The target is an EthD domain-containing protein from Alphaproteobacteria.

Target sequence: MFKAIILLKRRDDLPEAQFRDWWLSGHAPLVRQLPGLRKAVFNLLHEAPYDGVSELWFDSQADFEAAYATEAGKAVAADTLAHVSARIRMLAEEHVIVGA

Starting nanobody, numbered sequentially along the chain: EVQLVESGGGLVQAGGSLRLSCAASGFTFSIYLTTWYRQAPGKEREWVAAIDSDGYTNYADSVKGRFTISRDNSKNTVYLQMNSLKPEDTAVYYCNVAVELRGGKIKHYWGQGTQVTVSS

Co-folded model of the target and the binder:
């Protein structure tokens, strides 16, 4: 399973509460439309250099890249750019140490 | 040494066009987001447009359809093409680059600004 980890920092002129409301209520519905997305988790950070971390699971890196090339993926990327001063995508190989 | 140099501002009549440039040099770190802001006299700084390293863009509602942000990686330069300019677009325009440092820290670099004045 392939995982993308995305760190988000809100714009300085955007209040934290407005960023959180956008992210969970406005942005998350767009993420649900990504083709090939198996699982998504949004993590609100506290007392950290970033405001949020999203985790997105796909079958492969190619599936992740293809998802973001679709109209749904372009909408996700564009929506993010309107709300952040930084967005860092990290590609991860997940190793489960303790499972359910 | 890291430097951002904005250029392309000036005086233009309403309906005219200008192209702003944000040339980056000295950056050794891999990923950044480039954002244009503007600040008119007596007003708060306003977000205008952004472009990421993959080429995705977005714009403030007030400039959508008139401004276009683009990037030339060969010159390490981001452009803001401003068409159909209005007196309300008069402001100092700043570029901001967000750079990922080691340890996942983000550092922002600001240019000194370029003045855009749109006369009626």
């Amino acid at each position: 399973m392939f995982k993308a980890i995305i760190l988000l920092k809100r714009r300085d002129d955007l209040p934290e509460a407005q960023f959180r409301d956008w992210w969970l209520s406005g942005h998350a519905p767009l993420v649900r439309q990504l083709p090939g997305l198996r699982k998504a988790v949004f993590n609100l950070l506290h007392e950290a250099p970033y405001d949020g971390v999203s985790e997105l699971w796909f079958d492969s890196q190619a599936d992740f890249e293809a998802a973001y090339a679709t109209e749904a993926g372009k909408a996700v990327a564009a929506d993010t750019l309107a709300h952040v001063s930084a967005r860092i995508r990290m590609l991860a190989e997940e190793h489960v140490i303790v499972g359910a | 040494e890291v430097q951002l140099v904005e250029s392309g501002g000036g005086l233009v009549q309403a309906g005219g066009s200008l192209r702003l440039s944000c040339a980056a040099s000295g950056f050794t770190f891999s990923i950044y987001l480039t954002t244009w802001y503007r600040q008119a006299p007596g007003k708060e700084r306003e977000w205008v447009a952004a472009i990421d390293s993959d080429g995705y863009t977005n714009y403030a509602d007030s400039v959508k359809g008139r401004f276009t942000i683009s990037r030339d990686n060969s010159k390490n330069t981001v452009y803001l093409q401003m068409n159909s300019l209005k007196p309300e677009d008069t402001a100092v325009y700043y570029c901001n680059v967000a750079v990922e440092l080691r340890g996942g820290k983000i550092k922002h670099y600001w240019g000194q600004g370029t003045q855009v004045t749109v006369s009626s």

Every structure here is a model, and every outcome is a prediction drawn from it rather than a measurement.

## Variant 1: Tyr56 and His108

Changing binder Tyr56 to Leu and His108 to Gln left the prediction about level, so the starting design remained the parent, the best design so far. Leu56 gave up a hydrogen bond to the backbone of target Tyr68 and contact with Lys74, but reached Ala78 and Leu81. Gln108 only grazed target Ser85, where histidine had rested. Elsewhere, binder Trp47 gained a hydrogen bond to target Asp13, while binder Asp54 lost its salt bridge to target Arg89. These exchanges may have cancelled out.

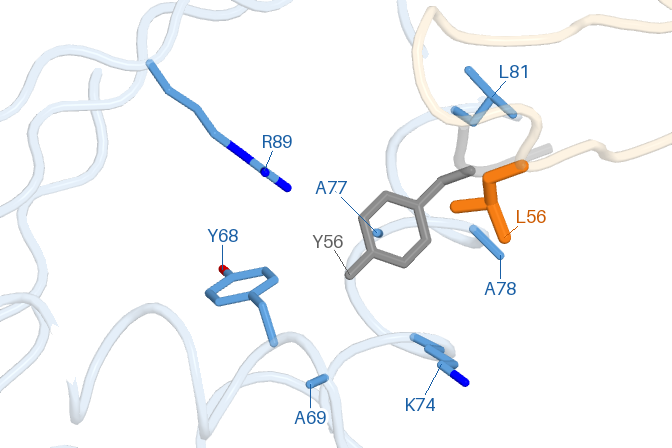
Tyr56 to Leu near target Tyr68, Ala77 and Leu81, with the old side chain gray, the new one orange and target residues blue. The close-ups each come from a single predicted structure, whose polar contacts are dashed; the discussion ignores those that don't recur across predictions.

## Variant 2: Tyr32

Binder Tyr32 to Ile produced a large predicted gain and became the parent. In CDR1, tyrosine had made no consistent contact, and isoleucine merely brushed target Arg87 and Ile88. The gain belonged to this change alone, but the contacts did not explain its size.

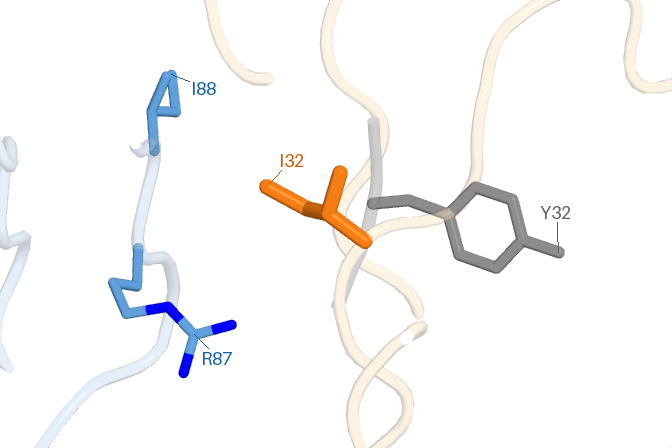
Tyr32 to Ile beside target Arg87 and Ile88.

## Variant 3: Asp52, Gly104 and Lys105

With Asp52 to Asn, Gly104 to Leu and Lys105 to Arg, the binder came out behind in the prediction. Neutral Asn52 lost the salt bridge to target Arg87 and the contact with Leu81. The pose shifted: Leu104 met target Ile88 but lacked glycine's backbone hydrogen bond to Tyr50, and Arg105 skimmed target Ser85. The missing charge pair was a plausible cause, though not an isolated one.

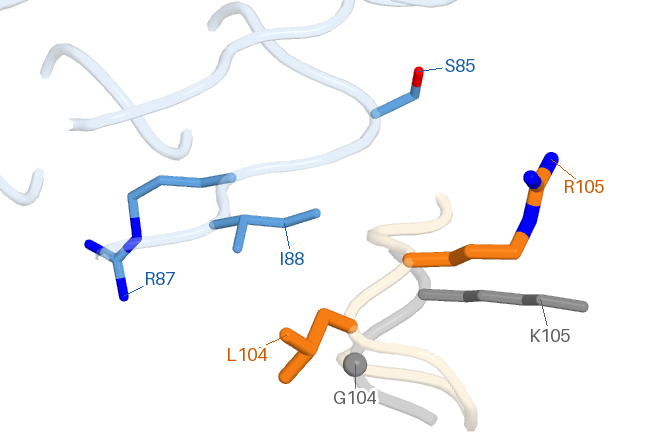
Gly104 to Leu and Lys105 to Arg near target Ser85 and Ile88, with the parent superimposed.

## Variant 4: Ile106 and His108

Changing binder Ile106 to Met and His108 to Leu brought a large predicted loss. In the parent, Ile106 had nestled against target Tyr50, Ala86 and Ile88, with binder His108 against target Ser85. The variant could not be placed reliably, so its contacts were unknown. Either the branched shape of isoleucine or the polar ring of histidine may have been hard to replace.

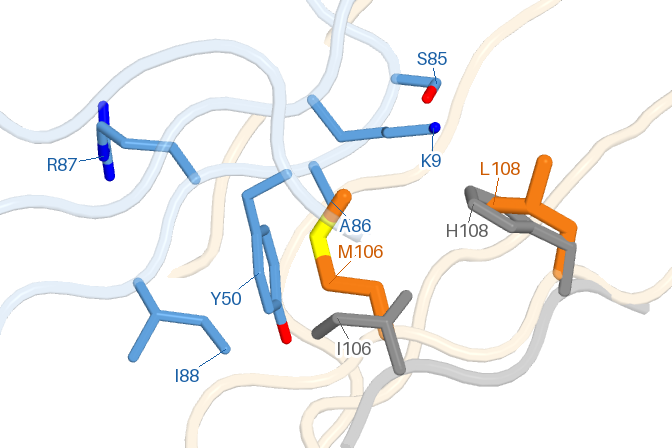
Ile106 to Met and His108 to Leu, laid onto the parent's pose near target Tyr50, Ser85 and Ile88.

## Variant 5: Asn58 and Lys107

The binder carrying Asn58 to Ser and Lys107 to Arg came out ahead in the prediction, and both changes were kept. Ser58 preserved the contact and backbone hydrogen bond with target Ala78 and added contact with Leu81. Neither residue at binder position 107 engaged the target steadily. The smaller serine may have fitted this helix better, although a contribution from Arg107 could not be excluded.

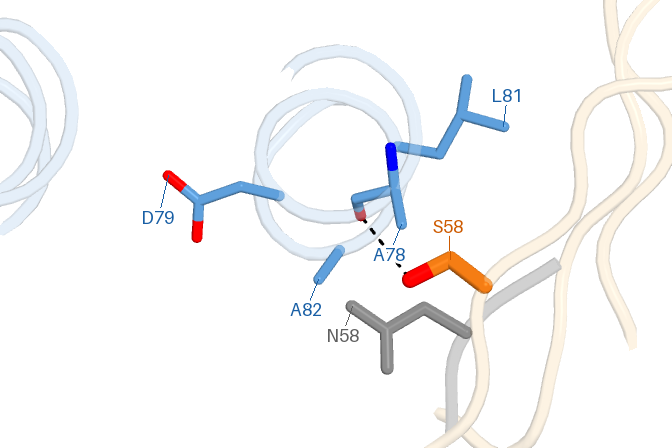
Asn58 to Ser beside target Ala78 and Leu81.

## Variant 6: Lys105

Binder Lys105 to Leu gave a predicted loss. Lysine had lain at the edge of target Tyr50, whereas leucine, in a different pose, lightly touched target Ser85 and Ala86. Such marginal contacts did not account for the result.

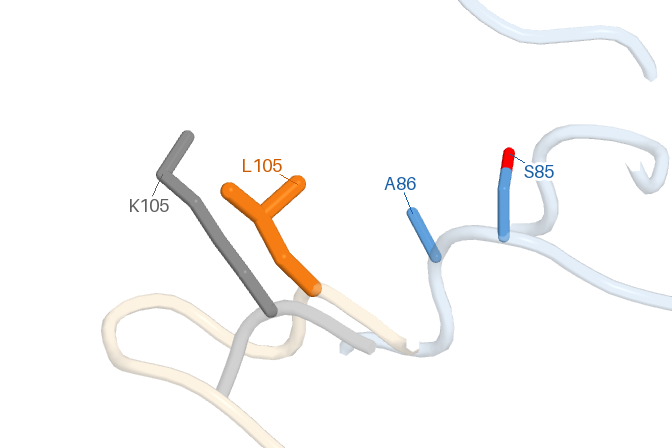
Lys105 to Leu near target Ser85 and Ala86, with the parent superimposed.

## Variant 7: Tyr56, Gly103 and Gly104

Together, binder Tyr56 to Phe, Gly103 to Tyr and Gly104 to Phe yielded a predicted gain and were carried forward. Lacking a hydroxyl, Phe56 lost the hydrogen bond to target Tyr68, yet its ring still lay against Tyr68, Lys74 and Ala77. Binder Phe104 retained the backbone hydrogen bond to target Tyr50 and added contacts with Ile88 and Met90. Binder Tyr103 found no lasting partner. Covering the nonpolar strand residues was a likely source of the gain, but the changes were not tested separately.

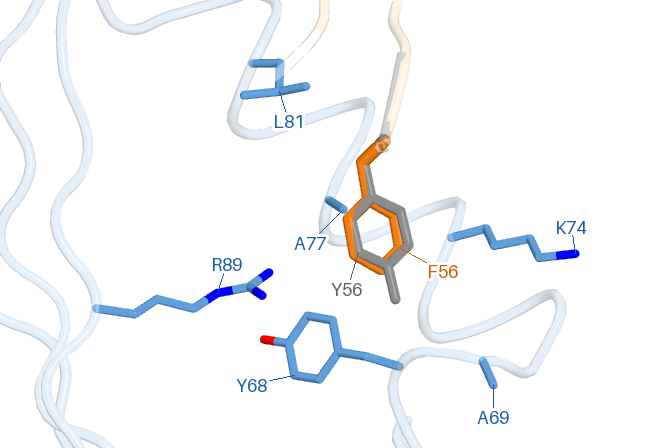
Tyr56 to Phe among target Tyr68, Lys74 and Ala77.

## Variant 8: Ala50, Thr57 and Ile106

Changing Ala50 to Val, Thr57 to Asn and Ile106 to Ser put the binder far behind in the prediction. Val50 made fuller contact with target Leu81, and binder position 57 stayed peripheral. Ser106, however, lost target Ile88 and scarcely reached Tyr50 and Ala86, while binder Leu33, Ser58 and Phe104 also lost contacts. A small polar side chain probably could not fill the hydrophobic site that isoleucine had occupied.

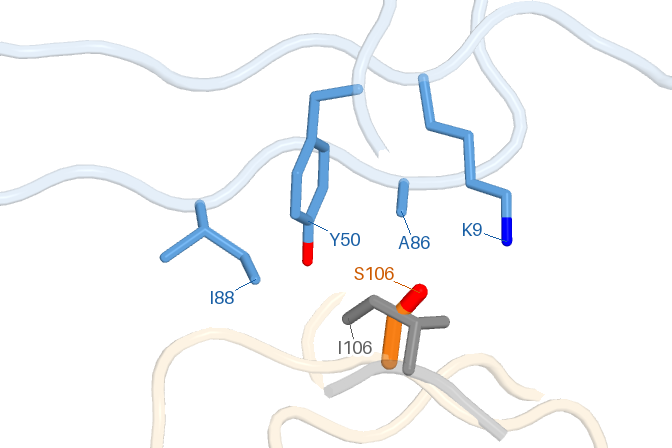
Ile106 to Ser near target Tyr50, Ala86 and Ile88.

## Variant 9: Ile32, Asp54 and Ser58

Binder Ile32 to Val, Asp54 to Tyr and Ser58 to Thr resulted in a large predicted loss. The shorter Val32 lost isoleucine's faint contacts. Tyr54 lay against target Arg89 but could not form a salt bridge with it. Thr58 kept serine's interactions and added target Ala82, so suspicion fell more on binder positions 54 and 32, without distinguishing between them.

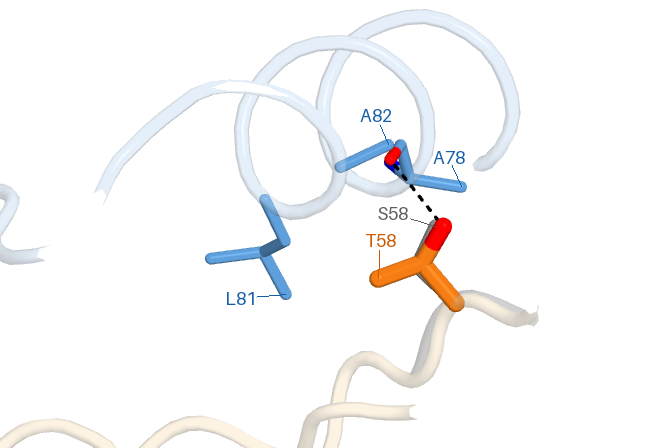
Ser58 to Thr beside target Ala78, Leu81 and Ala82.

## Variant 10: Leu33, Thr57 and Ser58

This variant combined binder Leu33 to Pro, Thr57 to Ser and Ser58 to Asn, and came out far behind in the prediction. Pro33 kept only a trace of leucine's contact with target Ser85, Ser57 remained at the binder's margin, and Asn58 exchanged packing against target Ala78 and Leu81 for Ala82. Binder Phe56 lost target Tyr68, and binder Phe104 lost target Tyr50 and Ile88. New interactions, including a hydrogen bond from binder Tyr37 to target Asp13, apparently did not compensate.

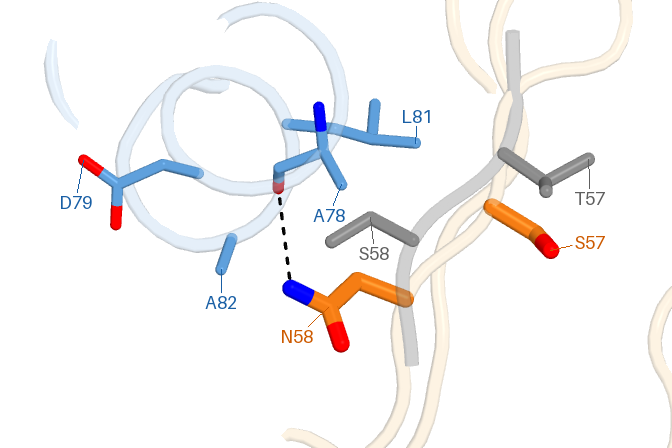
Ser58 to Asn and Thr57 to Ser near target Ala78, Leu81 and Ala82.

## Variant 11: Asp54

On its own, binder Asp54 to Asn led to a predicted loss. The salt bridge to target Arg89 disappeared, asparagine found no stable contact, and the pose changed. Because the two side chains are nearly the same size, the comparison suggested that the negative charge was what mattered.

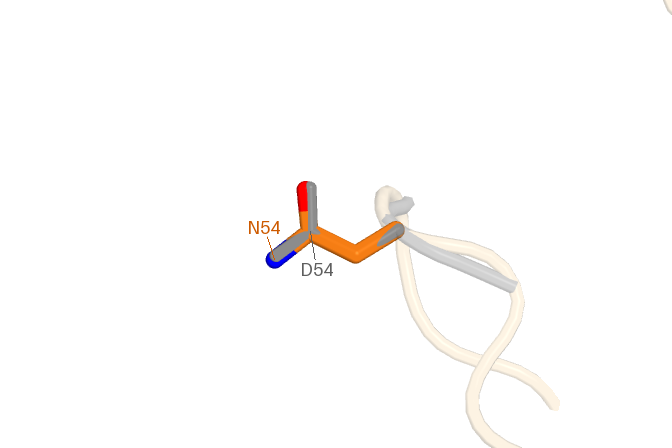
Asp54 to Asn with the parent superimposed and no target residue near enough to draw.

## Variant 12: Ser58 and Glu100

With Ser58 to Asn and Glu100 to Asn, the binder fell behind in the prediction. Asn58 still hydrogen-bonded to target Ala78 but lost Leu81, and binder Phe56 lost target Tyr68. The shorter Asn100 hardly reached target Ile88, against which glutamate had rested. The result agreed with a preference for serine at position 58, though either change could have been responsible.

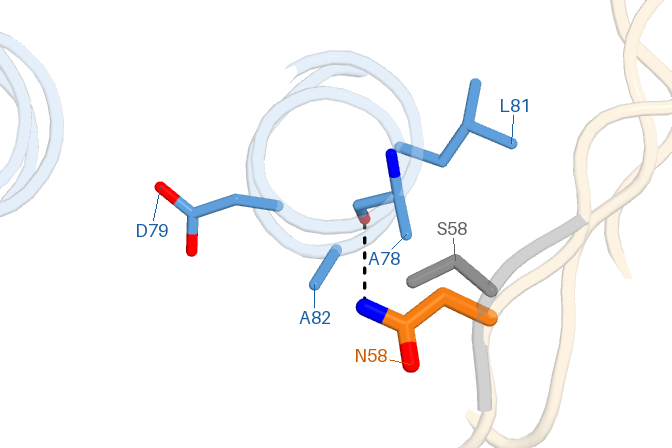
Ser58 to Asn beside target Ala78 and Leu81.

## Variant 13: Ser58

The single binder change Ser58 to Pro caused a large predicted loss. Proline lay against target Ala78, Leu81 and Ala82, but the hydrogen bond to the Ala78 backbone was gone, as was the contact between binder Phe56 and target Tyr68. Proline has no hydrogen-bond donor and constrains the backbone, and either property may have outweighed its extra nonpolar contact.

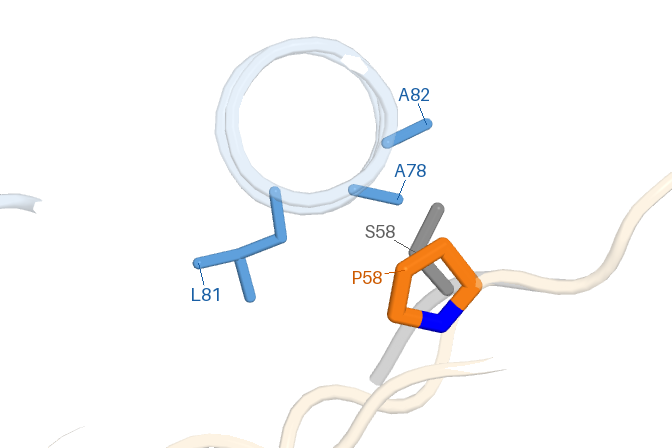
Ser58 to Pro beside target Ala78, Leu81 and Ala82.

## Variant 14: Phe56, Ser58 and Ala98

Binder Phe56 to Trp, Ser58 to Thr and Ala98 to Asp came out far behind in the prediction. No trustworthy pose emerged, leaving the cause unresolved. A larger ring might have crowded the site formed by target Tyr68, Lys74 and Ala77, or a new charge might have been unwelcome where alanine had grazed target Ser85.

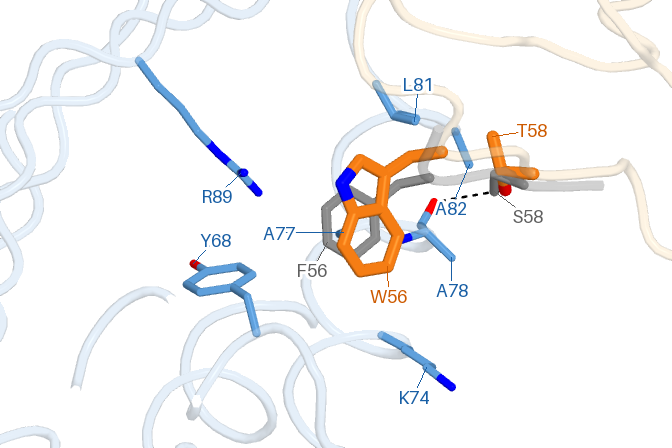
Phe56 to Trp and Ser58 to Thr with target Tyr68, Lys74, Ala77 and Ala78.

## Variant 15: Phe56, Ser58 and Phe104

Changing binder Phe56 to Gly, Ser58 to Ile and Phe104 to Asn gave a large predicted loss. In an altered pose, Gly56 only brushed target Lys74, and Ile58 met target Ala75 instead of hydrogen-bonding to Ala78. Asn104 kept target Ile88 but lost Met90 and Tyr50. Removing both rings and the hydroxyl probably weakened the modelled hold on helix and strand alike.

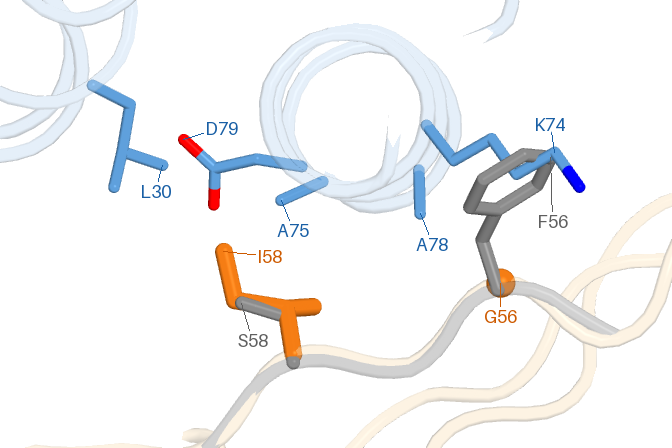
Ser58 to Ile and Phe56 to Gly near target Lys74, Ala75 and Ala78, with the parent superimposed.

## Variant 16: Phe56, Ser58 and Phe104

Phe56 to Tyr, Ser58 to Ala and Phe104 to Gly left the binder far behind in the prediction. Tyr56 recovered its hydrogen bond to target Tyr68 but no longer packed against that residue. Ala58 touched the helix without hydrogen-bonding to target Ala78, and Gly104 kept its bond to target Tyr50 while losing Ile88 and Met90. The serine hydroxyl and the ring at position 104 both seemed useful, but their effects could not be separated.

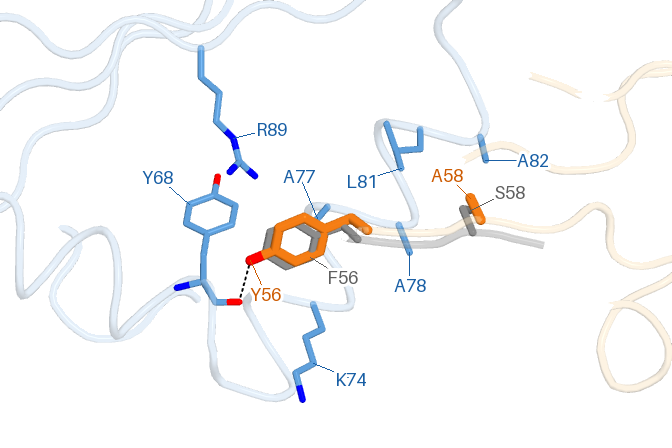
Phe56 to Tyr and Ser58 to Ala near target Tyr68, Ala78 and Leu81.

## Variant 17: Asp52 and Ser58

Pairing binder Asp52 to Asn with Ser58 to Thr produced a predicted loss. As in variant 3, Asn52 lost target Arg87 and Leu81, and the pose moved. Thr58 now only skimmed target Ala78. Since threonine had kept its hydrogen bond in variant 9, the broken salt bridge was the likelier cause.

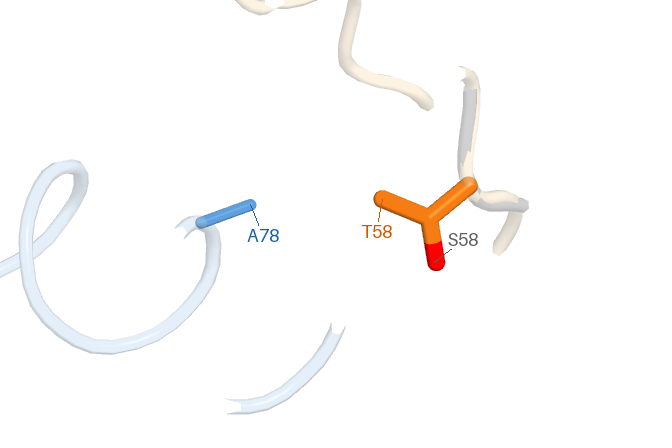
Ser58 to Thr near target Ala78, with the parent superimposed.

## Variant 18: Leu33 and Ser58

For binder Leu33 to Arg with Ser58 to Val, the predicted loss was large. The pose was too uncertain to supply contacts. Valine lacks the hydroxyl that serine had offered target Ala78, and arginine put a long, charged side chain where leucine had met target Ser85. Either might have disrupted the fit.

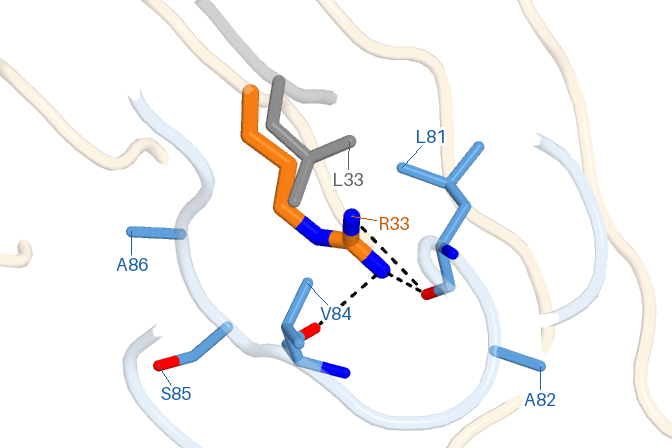
Leu33 to Arg with target Leu81, Val84 and Ser85.

## Variant 19: Glu100 and Phe104

The binder with Glu100 to Lys and Phe104 to Tyr came out behind in the prediction. In a different pose, Lys100 lost contact with target Ile88. Tyr104 kept target Ile88 but lost Met90, and its backbone bonded to that of target Arg87 instead of to Tyr50. Reversing a charge near the target's arginines may have been unfavorable, although the added hydroxyl could also have contributed.

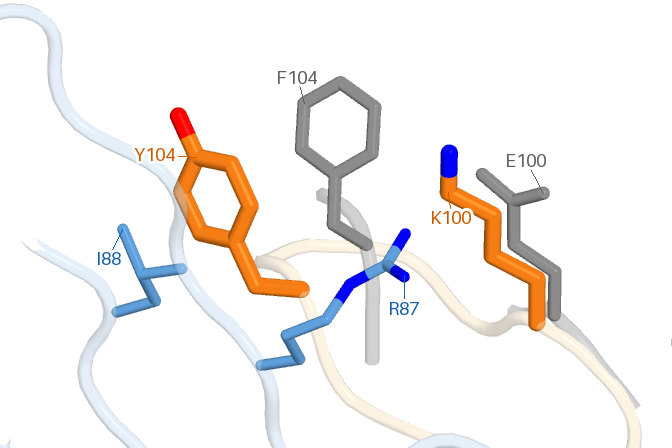
Phe104 to Tyr and Glu100 to Lys near target Arg87 and Ile88, with the parent superimposed.

## The resulting design

Variant 7 was the best design and came out far ahead of the start in the prediction, with a confidently modelled interface. It carried Tyr32 to Ile, Tyr56 to Phe, Asn58 to Ser, Gly103 to Tyr, Gly104 to Phe and Lys107 to Arg.

Final sequence: EVQLVESGGGLVQAGGSLRLSCAASGFTFSIILTTWYRQAPGKEREWVAAIDSDGFTSYADSVKGRFTISRDNSKNTVYLQMNSLKPEDTAVYYCNVAVELRYFKIRHYWGQGTQVTVSS

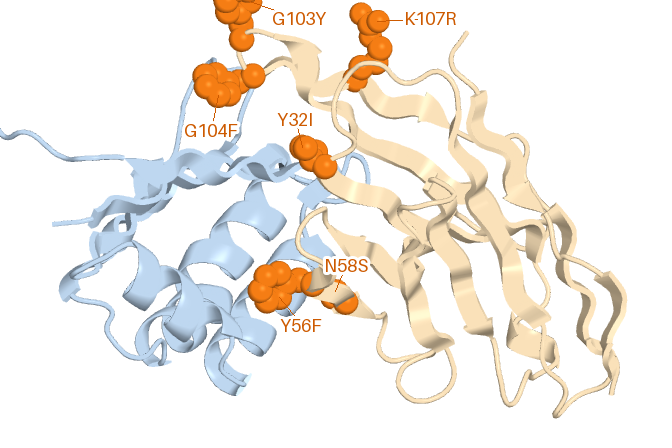
The final complex, with the target pale blue, the binder pale orange and side chains that differ from the start as orange spheres.

The predictions favored acidic side chains at binder positions 52 and 54, paired with target Arg87 and Arg89. Against the target's helices, they favored binder Phe56, though tyrosine and leucine were tolerated earlier, and a small hydrogen-bond donor, Ser58, facing the backbone of target Ala78. Around target Ile88 they favored hydrophobic cover from binder Phe104 and Ile106, supported by Glu100, while binder Leu33 and His108 rested against target Ser85. Binder Ile32 was strongly preferred to tyrosine, and Lys105 was preferred to leucine, despite little direct contact.

The clearest changes to avoid in the binder were neutralizing Asp54, putting proline at 58 and putting leucine at 105. Combined changes also argued, less directly, against neutralizing Asp52, removing the hydroxyl at 58, stripping the rings from 56 and 104, or replacing Leu33, Glu100 or Ile106.